# Antibody recognition of Aquifex aeolicus Hfq

Hfq is a bacterial RNA-binding protein, and the target here is the version from Aquifex aeolicus. The site consists of β-strands and adjoining loops, where charged and hydrophobic side chains lie close together.

Target sequence: MPYKLQESFLNTARKKRVKVSVYLVNGVRLQGRIRSFDLFTILLEDGKQQTLVYKHAITTIVPHERLEIEFEEAGVPGQG

Starting antibody Fv: VH: EVQLVQSGAEVKKPGASVKVSCKASGYTFTSYYMHWVRQAPGQGLEWIGYIFPKIGYTTYRRKFQGRVTMTADTSTSTVYMELSSLRSEDTAVYYCARESGTRPSQALEYWGQGTLVTVSS VL: DVQVTQSPSSLSASVGDRVTITCRSSQSVINPLGSSPFSWYLHKPGKAPQLLIYEASKRASGVPDRFSGSGSGTDFTLTISSLQPEDFATYYCQQALVFPSTFGQGTKVEIK

A model of the two together, with the target as the first chain:
């Protein structure tokens, strides 16, 4: 489901403090680290500056390093 | 001493492809966006697109979408720009340029020497 | 696309003159983080462009004090306080806030 992928991506980037580029629907590029997020928003932090970004305004989030994301909904055979 | 050294001039016929290289040195190659900008004779600067080498992420200006491909070889610290289906209006000097790493500048801080691509029948 | 209109398209000046070049962006160039990714470049035939000013008003490393940038929002200015022989070149402004990044058409500064 898209929700699980989005949550896993965002949470991985947040936990690892990965710098990201966030592209908005109007073409603006923001940069920073994801401090926190909820269902509708992402708190992007760069130094002491914080920006609350509404997910509806985002087209793409590009991490500046590879994220090692495991998809939990894939149900790994043999767990059990 | 950041340096960007580009491949030599190319003469091509309409319909052909060209692949220009940009070898980077003096910095952590994978940590910076690399842009391509061109200048046709008598014209101003035109932004083509960029690549983030660490993950291979690319973005191209719409007019070049479908004709341009940017790649990076991290083992040689080299970015490539390939432009296909060449037309006479693609005659230009092509520059690679490294974006500043300083938030939120996005300025093109270091430039290659340029590669003249001439498209003529 | 964001249009950046640069003026004048050319000018003639003498060594020692104060030169002012302006750019107007069709959209405000201020990001939500409060910075303005607007830059100025110097370009001579046969050479690579050289970054002069970034973030509207900050001088790039190694750029002489005679170059200064100002402005915010939609209107930006490059000033050369005392023109030197090496400053005869074409100058370009650039907005990098909104994709795709766009340059002004250029201002050619010629020796009178």
């Amino acid at each position: 489901m898209p929700y699980k992928l989005q949550e896993s991506f965002l949470n991985t980037a947040r936990k690892k403090r990965v710098k990201v580029s966030v592209y908005l629907v109007n073409g603006v590029r923001l940069q920073g680290r994801i401090r926190s997020f909820d269902l509708f928003t992402i708190l992007l932090e760069d130094g002491k500056q914080q920006t609350l970004v509404y997910k509806h305004a985002i087209t793409t989030i590009v991490p500046h390093e590879r994220l090692e994301i495991e998809f939990e909904e894939a149900g790994v055979p043999g767990q059990g | 001493e950041v340096q960007l050294v580009q491949s030599g001039a190319e003469v091509k016929k309409p319909g052909a492809s060209v692949k220009v290289s940009c070898k980077a040195s003096g910095y952590t190659f994978t940590s910076y966006y690399m842009h391509w900008v061109r200048q046709a004779p008598g014209q101003g600067l035109e932004w083509i697109g960029y690549i983030f080498p660490k993950i291979g992420y690319t973005t191209y200006r719409r007019k070049f979408q479908g004709r341009v491909t940017m790649t990076a070889d991290t083992s040689t610290s080299t970015v490539y720009m390939e432009l296909s289906s060449l037309r006479s209006e693609d005659t230009a000097v092509y520059y690679c340029a490294r974006e500043s790493g300083t938030r939120p500048s996005q300025a093109l801080e270091y430039w290659g020497q340029g590669t003249l691509v001439t498209v003529s029948s | 696309d964001v249009q950046v209109t640069q003026s004048p398209s050319s000018l003639s000046a003498s060594v020692g003159d104060r030169v002012t070049i302006t750019c107007r962006s069709s959209q405000s160039v201020i990001n939500p983080l409060g910075s303005s990714p607007f830059s100025w470049y110097l370009h001579k035939p046969g050479k690579a462009p050289q970054l002069l000013i970034y973030e509207a008003s900050k001088r790039a490393s190694g750029v002489p004090d005679r170059f200064s940038g100002s402005g915010s929002g939609t209107d930006f200015t490059l000033t050369i306080s005392s023109l030197q022989p090496e400053d005869f070149a074409t100058y370009y402004c650039q907005q990098a806030l909104v994709f795709p990044s766009t340059f002004g058409q250029g201002t050619k500064v010629e020796i009178k």

All structures and outcomes below are computational predictions, and none comes from an assay. Binder residues are marked heavy or light and numbered sequentially along each chain; unmarked residues belong to Hfq. Each round mutates the parent sequence, the best design so far, and is judged against it.

## The heavy-chain loops and their light-chain neighbours

Round 1 combines heavy Y57F, heavy R103E and light V98I. Heavy Y57 in CDR-H2 rests on Y23 and V62, heavy R103 in CDR-H3 forms a salt bridge with D46, and light V98 in CDR-L3 grazes N26, G27 and V28. Upon mutation, the complex is predicted to form less readily. No reliable pose emerges, but a glutamate facing D46 may be repelled.

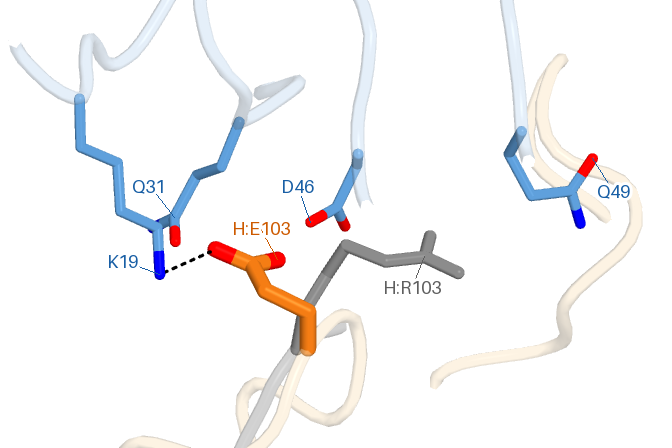
Heavy R103E near target K19, Q31 and D46, with the old side chain gray, the new one orange and target residues blue. Only one of the repeated predictions is pictured each time, with dashes for its possible hydrogen bonds; the discussion ignores those that don't recur across predictions.

Round 2 brings heavy Y33T, heavy Q106D and light L33T. Heavy Y33 in CDR-H1 hydrogen-bonds to S21 and lies against R29, which heavy Q106 hydrogen-bonds. Light L33 in CDR-L1 touches T51 and bonds to Q49 through its backbone. Checked in silico, the set looks like a downgrade. Its geometry is uncertain; the shorter side chains may fail to reach their partners.

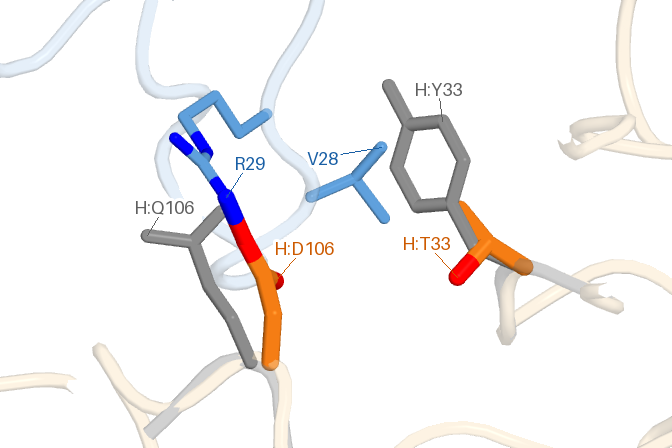
Heavy Y33T and Q106D with target V28 and R29, the parent overlaid on the new pose.

Round 3 makes heavy F52Y and I55L, where the original CDR-H2 residues meet H64 and E65, respectively. In summary, the prediction is a setback. Both mutations are conservative, and without a dependable structure the contacts offer no explanation.

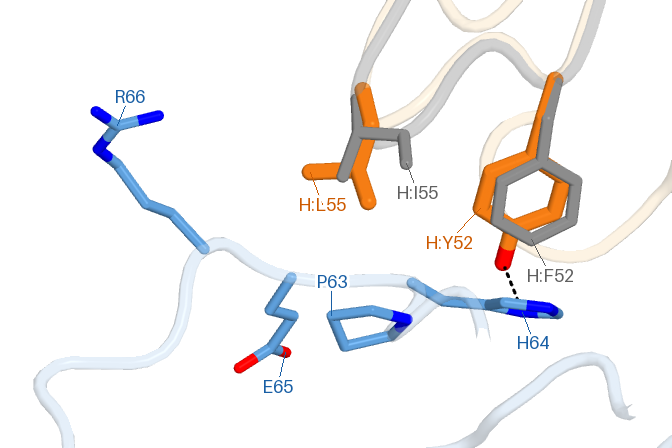
Heavy I55L and F52Y with target H64 and E65, the parent overlaid on the new pose.

Round 4 joins heavy I55L to light V29I and light L97S. Heavy I55 touches E65, light V29 has no stable partner, and light L97 sits against V28. Given these mutations, predicted binding drops. The placement is unresolved, though serine plausibly gives up hydrophobic contact with V28.

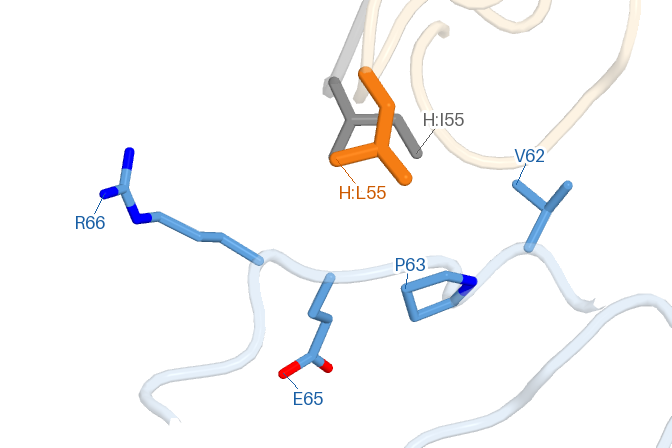
Heavy I55L near target V62, P63, E65 and R66.

Round 5 tests heavy F52H, R103K and Q106E, at positions that contact H64, D46 and R29, respectively. Together they weaken modelled binding and yield no trustworthy pose. Lysine preserves the charge facing D46 but may not reproduce arginine's hydrogen-bond geometry; either companion mutation could also be responsible.

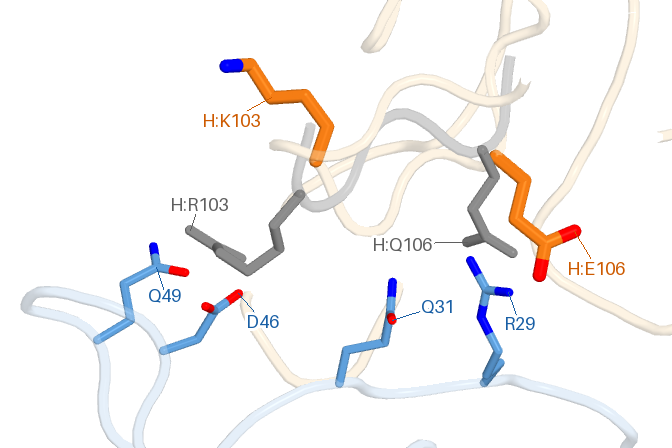
Heavy R103K and Q106E near target R29, Q31 and D46.

Round 6 introduces heavy G101D, heavy R103P and light V98I. Heavy G101 brushes K19, heavy R103 pairs with D46, and light V98 skims N26 through V28. With these changes, the complex is expected to form less readily. The new contacts are uncertain, but losing a glycine and gaining a proline could restrict the shape of CDR-H3.

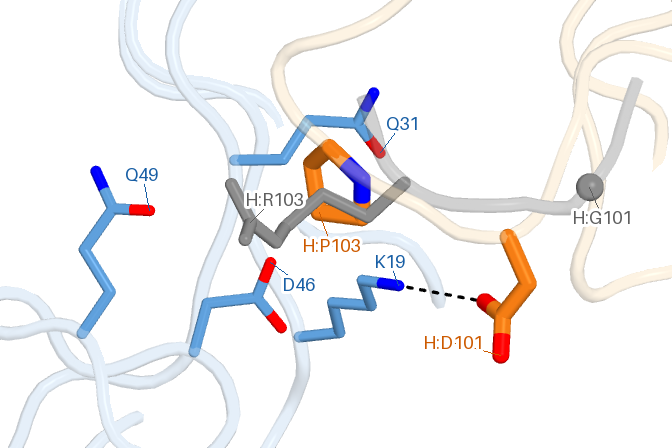
Heavy R103P and G101D near target K19, Q31 and D46.

## Around target R29

Round 7 applies heavy Y33T and F52T, replacing one ring beside S21 and R29 and another against H64. In silico, this looks like a downgrade. No pose is well supported, and threonine probably covers too little of the surface that the rings occupy.

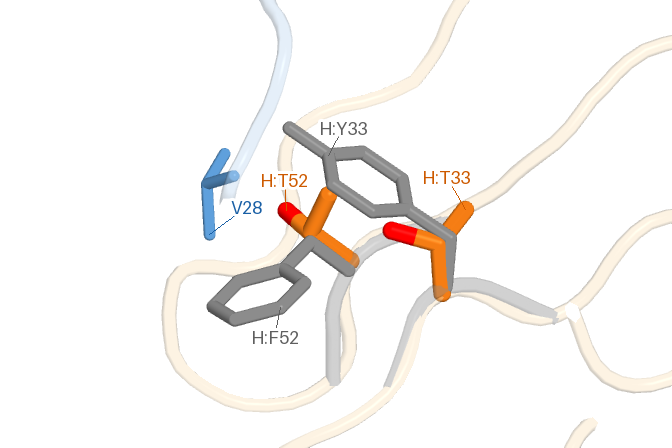
Heavy Y33T and F52T with target V28, the parent overlaid on the new pose.

Round 8, still built on the starting design, makes heavy Y33F, heavy P104N and light F99E. Heavy Y33 contacts S21 and R29, heavy P104 has no lasting contact, and light F99 lies on G27. The computed verdict is an improvement, and this variant becomes the parent sequence.

Heavy F33 loses the S21 hydrogen bond but stays against R29. Heavy N104 bonds to the backbone of Q31, light E99 forms a salt bridge with R29, and heavy Q106 gains a bond to the R29 backbone. Better polar pairing along this strand may explain the gain, although no mutation is isolated.

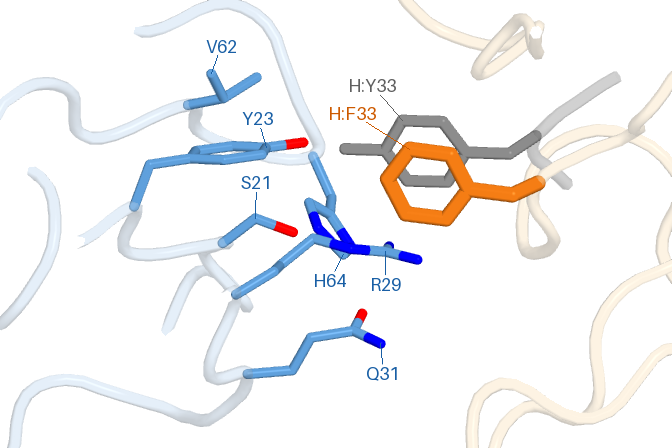
Heavy Y33F among target S21, Y23, R29 and H64.

Round 9 tries heavy F33Y, heavy N104R and light L33I. Heavy F33 leans on R29, heavy N104 bonds to the Q31 backbone, and light L33 touches Q49 and T51. Predicted binding falls, with no settled pose. A long arginine may be unable to make asparagine's close backbone bond.

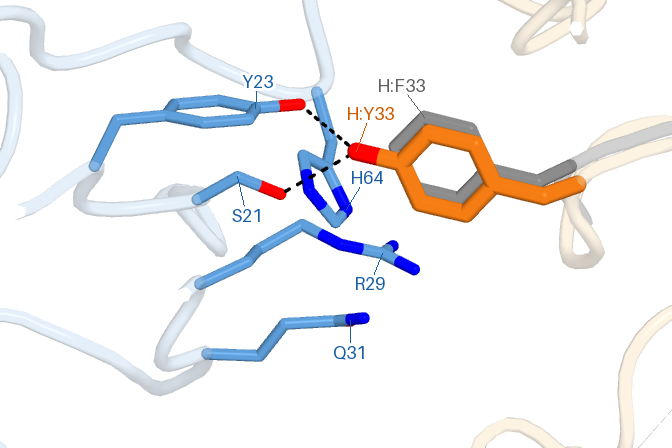
Heavy F33Y among target S21, Y23, R29 and H64.

Round 10 combines heavy Y50W, Y57V and Q106E. Heavy Y50 hydrogen-bonds to Y23, heavy Y57 covers V62, and heavy Q106 bonds to both the side chain and backbone of R29. The set greatly weakens predicted binding. The structure is unreliable, but tryptophan may crowd Y23, and glutamate lacks glutamine's hydrogen-bond donor.

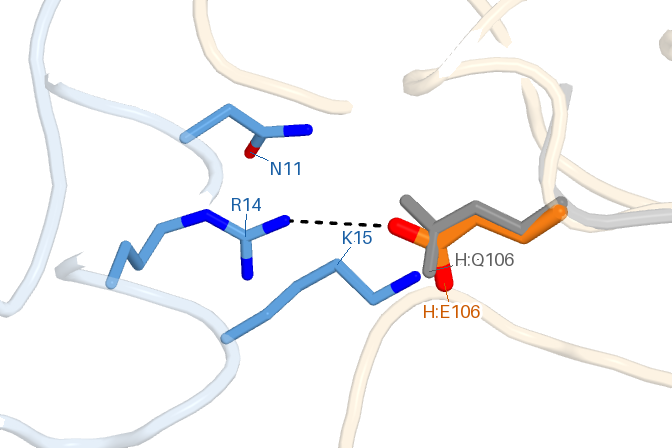
Heavy Q106E with target N11, R14 and K15, the parent overlaid on the new pose.

## The light-chain loops and the strand surface

Round 11 makes light V98I and E99F. Light V98 only grazes N26 through V28, while light E99 pairs with R29. Upon mutation, the modelled complex forms about as readily, and the parent sequence is kept.

Light I98 remains peripheral. Light F99 rests on G27 with a backbone-to-backbone hydrogen bond, and light L33 regains its bond to Q49. Heavy Q106 loses its bonds to R29, and light P32 leaves L30. These changes appear to cancel, suggesting that the light-chain salt bridge is dispensable.

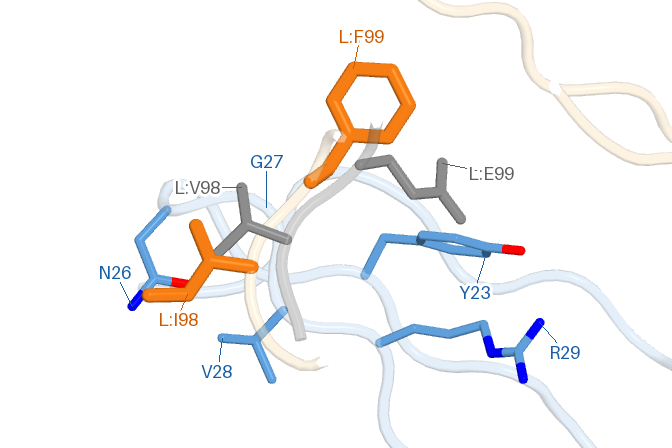
Light E99F and V98I near target G27, V28 and R29.

Round 12 pairs heavy G101W with light L97Y. The glycine lightly touches K19, and the leucine sits against V28. Checked computationally, the pair looks like a large downgrade. No convincing pose is found, and either bulky ring might be too large for its space.

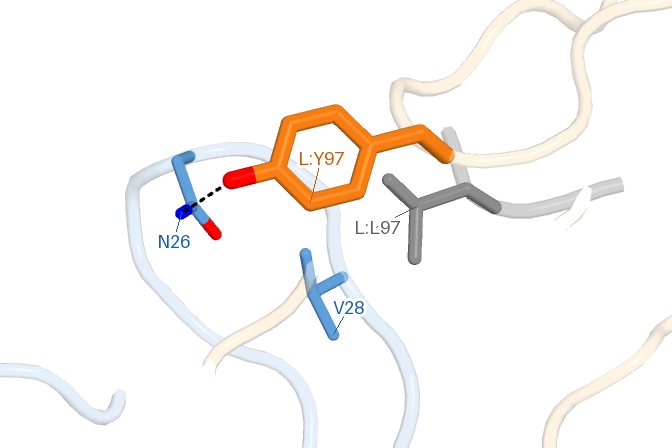
Light L97Y beside target N26 and V28.

Round 13 introduces heavy F52S, heavy G101E and light N31W. Heavy F52 lies against H64, while heavy G101 and light N31 just reach K19 and L30, respectively. The prediction amounts to a major setback. Contacts cannot be assigned, though lost aromatic packing and crowding near L30 are both plausible.

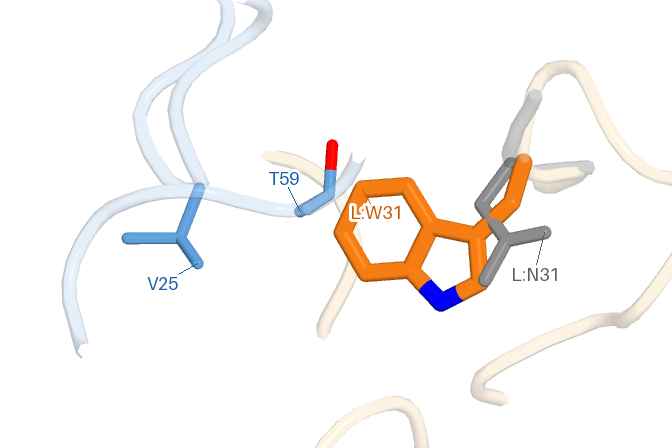
Light N31W with target V25 and T59, the parent overlaid on the new pose.

Round 14 makes heavy Q106H and light L33F. The glutamine bonds to the side chain and backbone of R29, and the leucine contacts Q49 and T51. Given this pair, predicted binding rises sharply, and the variant becomes the parent sequence.

Light F33 spreads across L30, L44, D46, Q49, Q50 and T51. Heavy H106 keeps the R29 backbone bond and lies against R29 and Q31. Heavy Y50 now also engages R29, and heavy F33 reaches H64. The broad phenyl ring probably covers the partly hydrophobic patch better than leucine does, but the gain belongs to the pair.

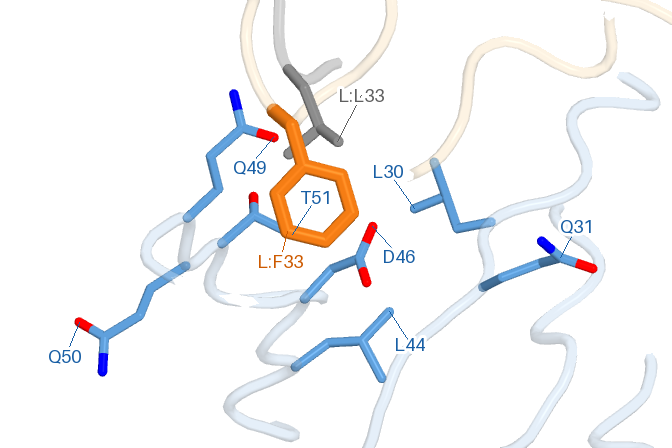
Light L33F among target L30, L44, D46, Q49 and T51.

## The heavy-chain edges of the site

Round 15 tests heavy T102V, heavy R103T and light S35T. Heavy R103 now touches D46 without a salt bridge, and the other two residues have no steady partner. The mutations slightly strengthen predicted binding and are carried forward.

Heavy T103 hydrogen-bonds to K19 and fits against K19, Q31 and D46. Heavy V102 still lacks a partner, and light T35 brushes Q49. Heavy N104 adds a backbone bond to Q31, while heavy F33 loses contact with R29 and light P32 loses a bond to T51. A small neutral residue may suit the neighbourhood of K19 better than arginine, with those losses limiting the benefit.

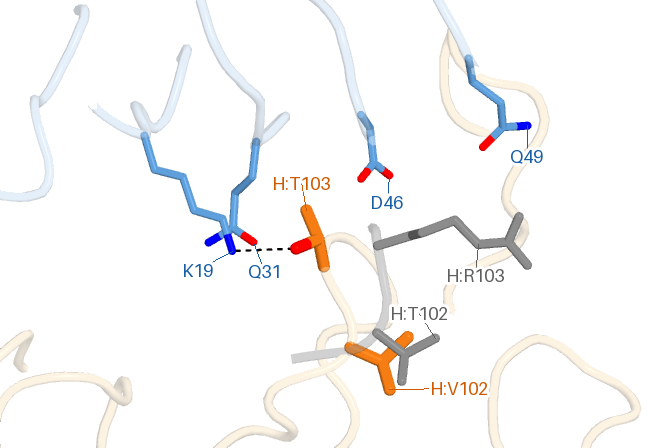
Heavy R103T and T102V near target K19, Q31 and D46.

Round 16 combines heavy I55V, Y57K and H106Q. Heavy I55 meets E65, heavy Y57 covers Y23 and V62, and heavy H106 bonds to R29 and touches Q31. After mutation, the complex is predicted to form about as readily, so the parent sequence stays.

Heavy V55 contacts H64 and E65, heavy K57 still covers Y23 and V62, and heavy Q106 retains the R29 backbone bond. The contacts lost in round 15 return, and heavy E99 gains a bond to Q31 as heavy N104 loses one. The replacements seem to do much the same work, which hints that histidine is not the main source of the round 14 gain.

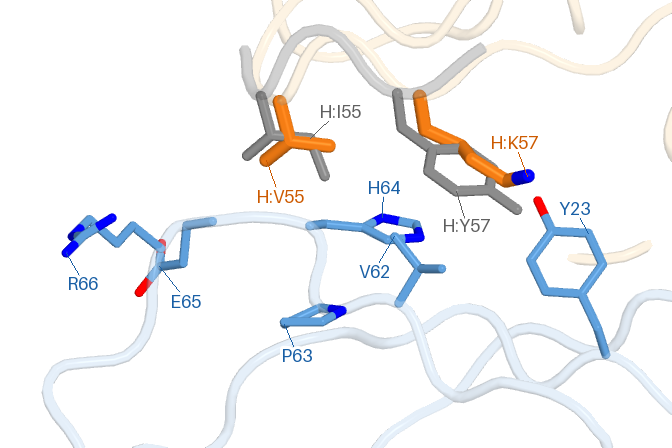
Heavy I55V and Y57K near target Y23, V62, H64 and E65.

## The interface as a whole

The best design comes from round 15, with a confidently modelled interface and far better predicted binding than the start. It carries heavy Y33F, T102V, R103T, P104N and Q106H, together with light L33F, S35T and F99E.

Final sequence: VH: EVQLVQSGAEVKKPGASVKVSCKASGYTFTSYFMHWVRQAPGQGLEWIGYIFPKIGYTTYRRKFQGRVTMTADTSTSTVYMELSSLRSEDTAVYYCARESGVTNSHALEYWGQGTLVTVSS VL: DVQVTQSPSSLSASVGDRVTITCRSSQSVINPFGTSPFSWYLHKPGKAPQLLIYEASKRASGVPDRFSGSGSGTDFTLTISSLQPEDFATYYCQQALVEPSTFGQGTKVEIK

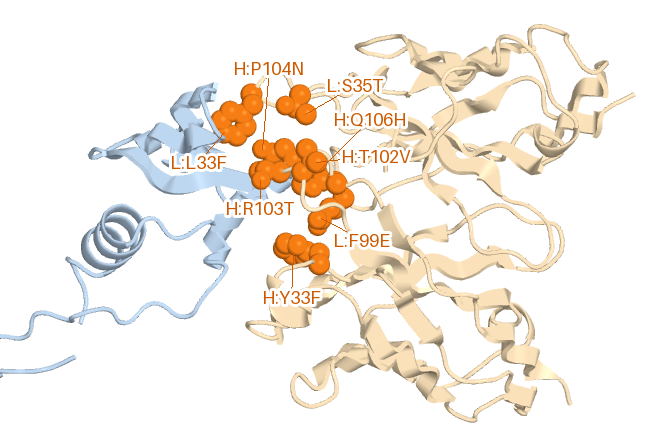
The final complex, with Hfq pale blue, the binder pale orange and side chains that differ from the start as orange spheres.

The predictions favor a binder that surrounds R29 and hydrogen-bonds to its strand. Heavy E99 supplies a countercharge, heavy Y50 a hydroxyl, and heavy N104 and H106 partners for the target backbone. Glutamine also appears adequate at heavy 106, and either glutamate or phenylalanine at light 99.

Around this polar centre, they favor phenylalanine at light 33 over L30, L44 and T51, leucine at light 97 against V28, and aromatic rings at heavy 33 and 52 beside H64. A small polar residue fits heavy 103, while heavy 55 and 57 tolerate some replacements that preserve packing.

The disfavored combinations include acids at heavy 103 or 106, small polar residues at heavy 33 or 52, replacements for heavy G101, and bulkier rings at heavy 50, light 31 or light 97. Because every round changes several residues, each preference remains an inference from combinations.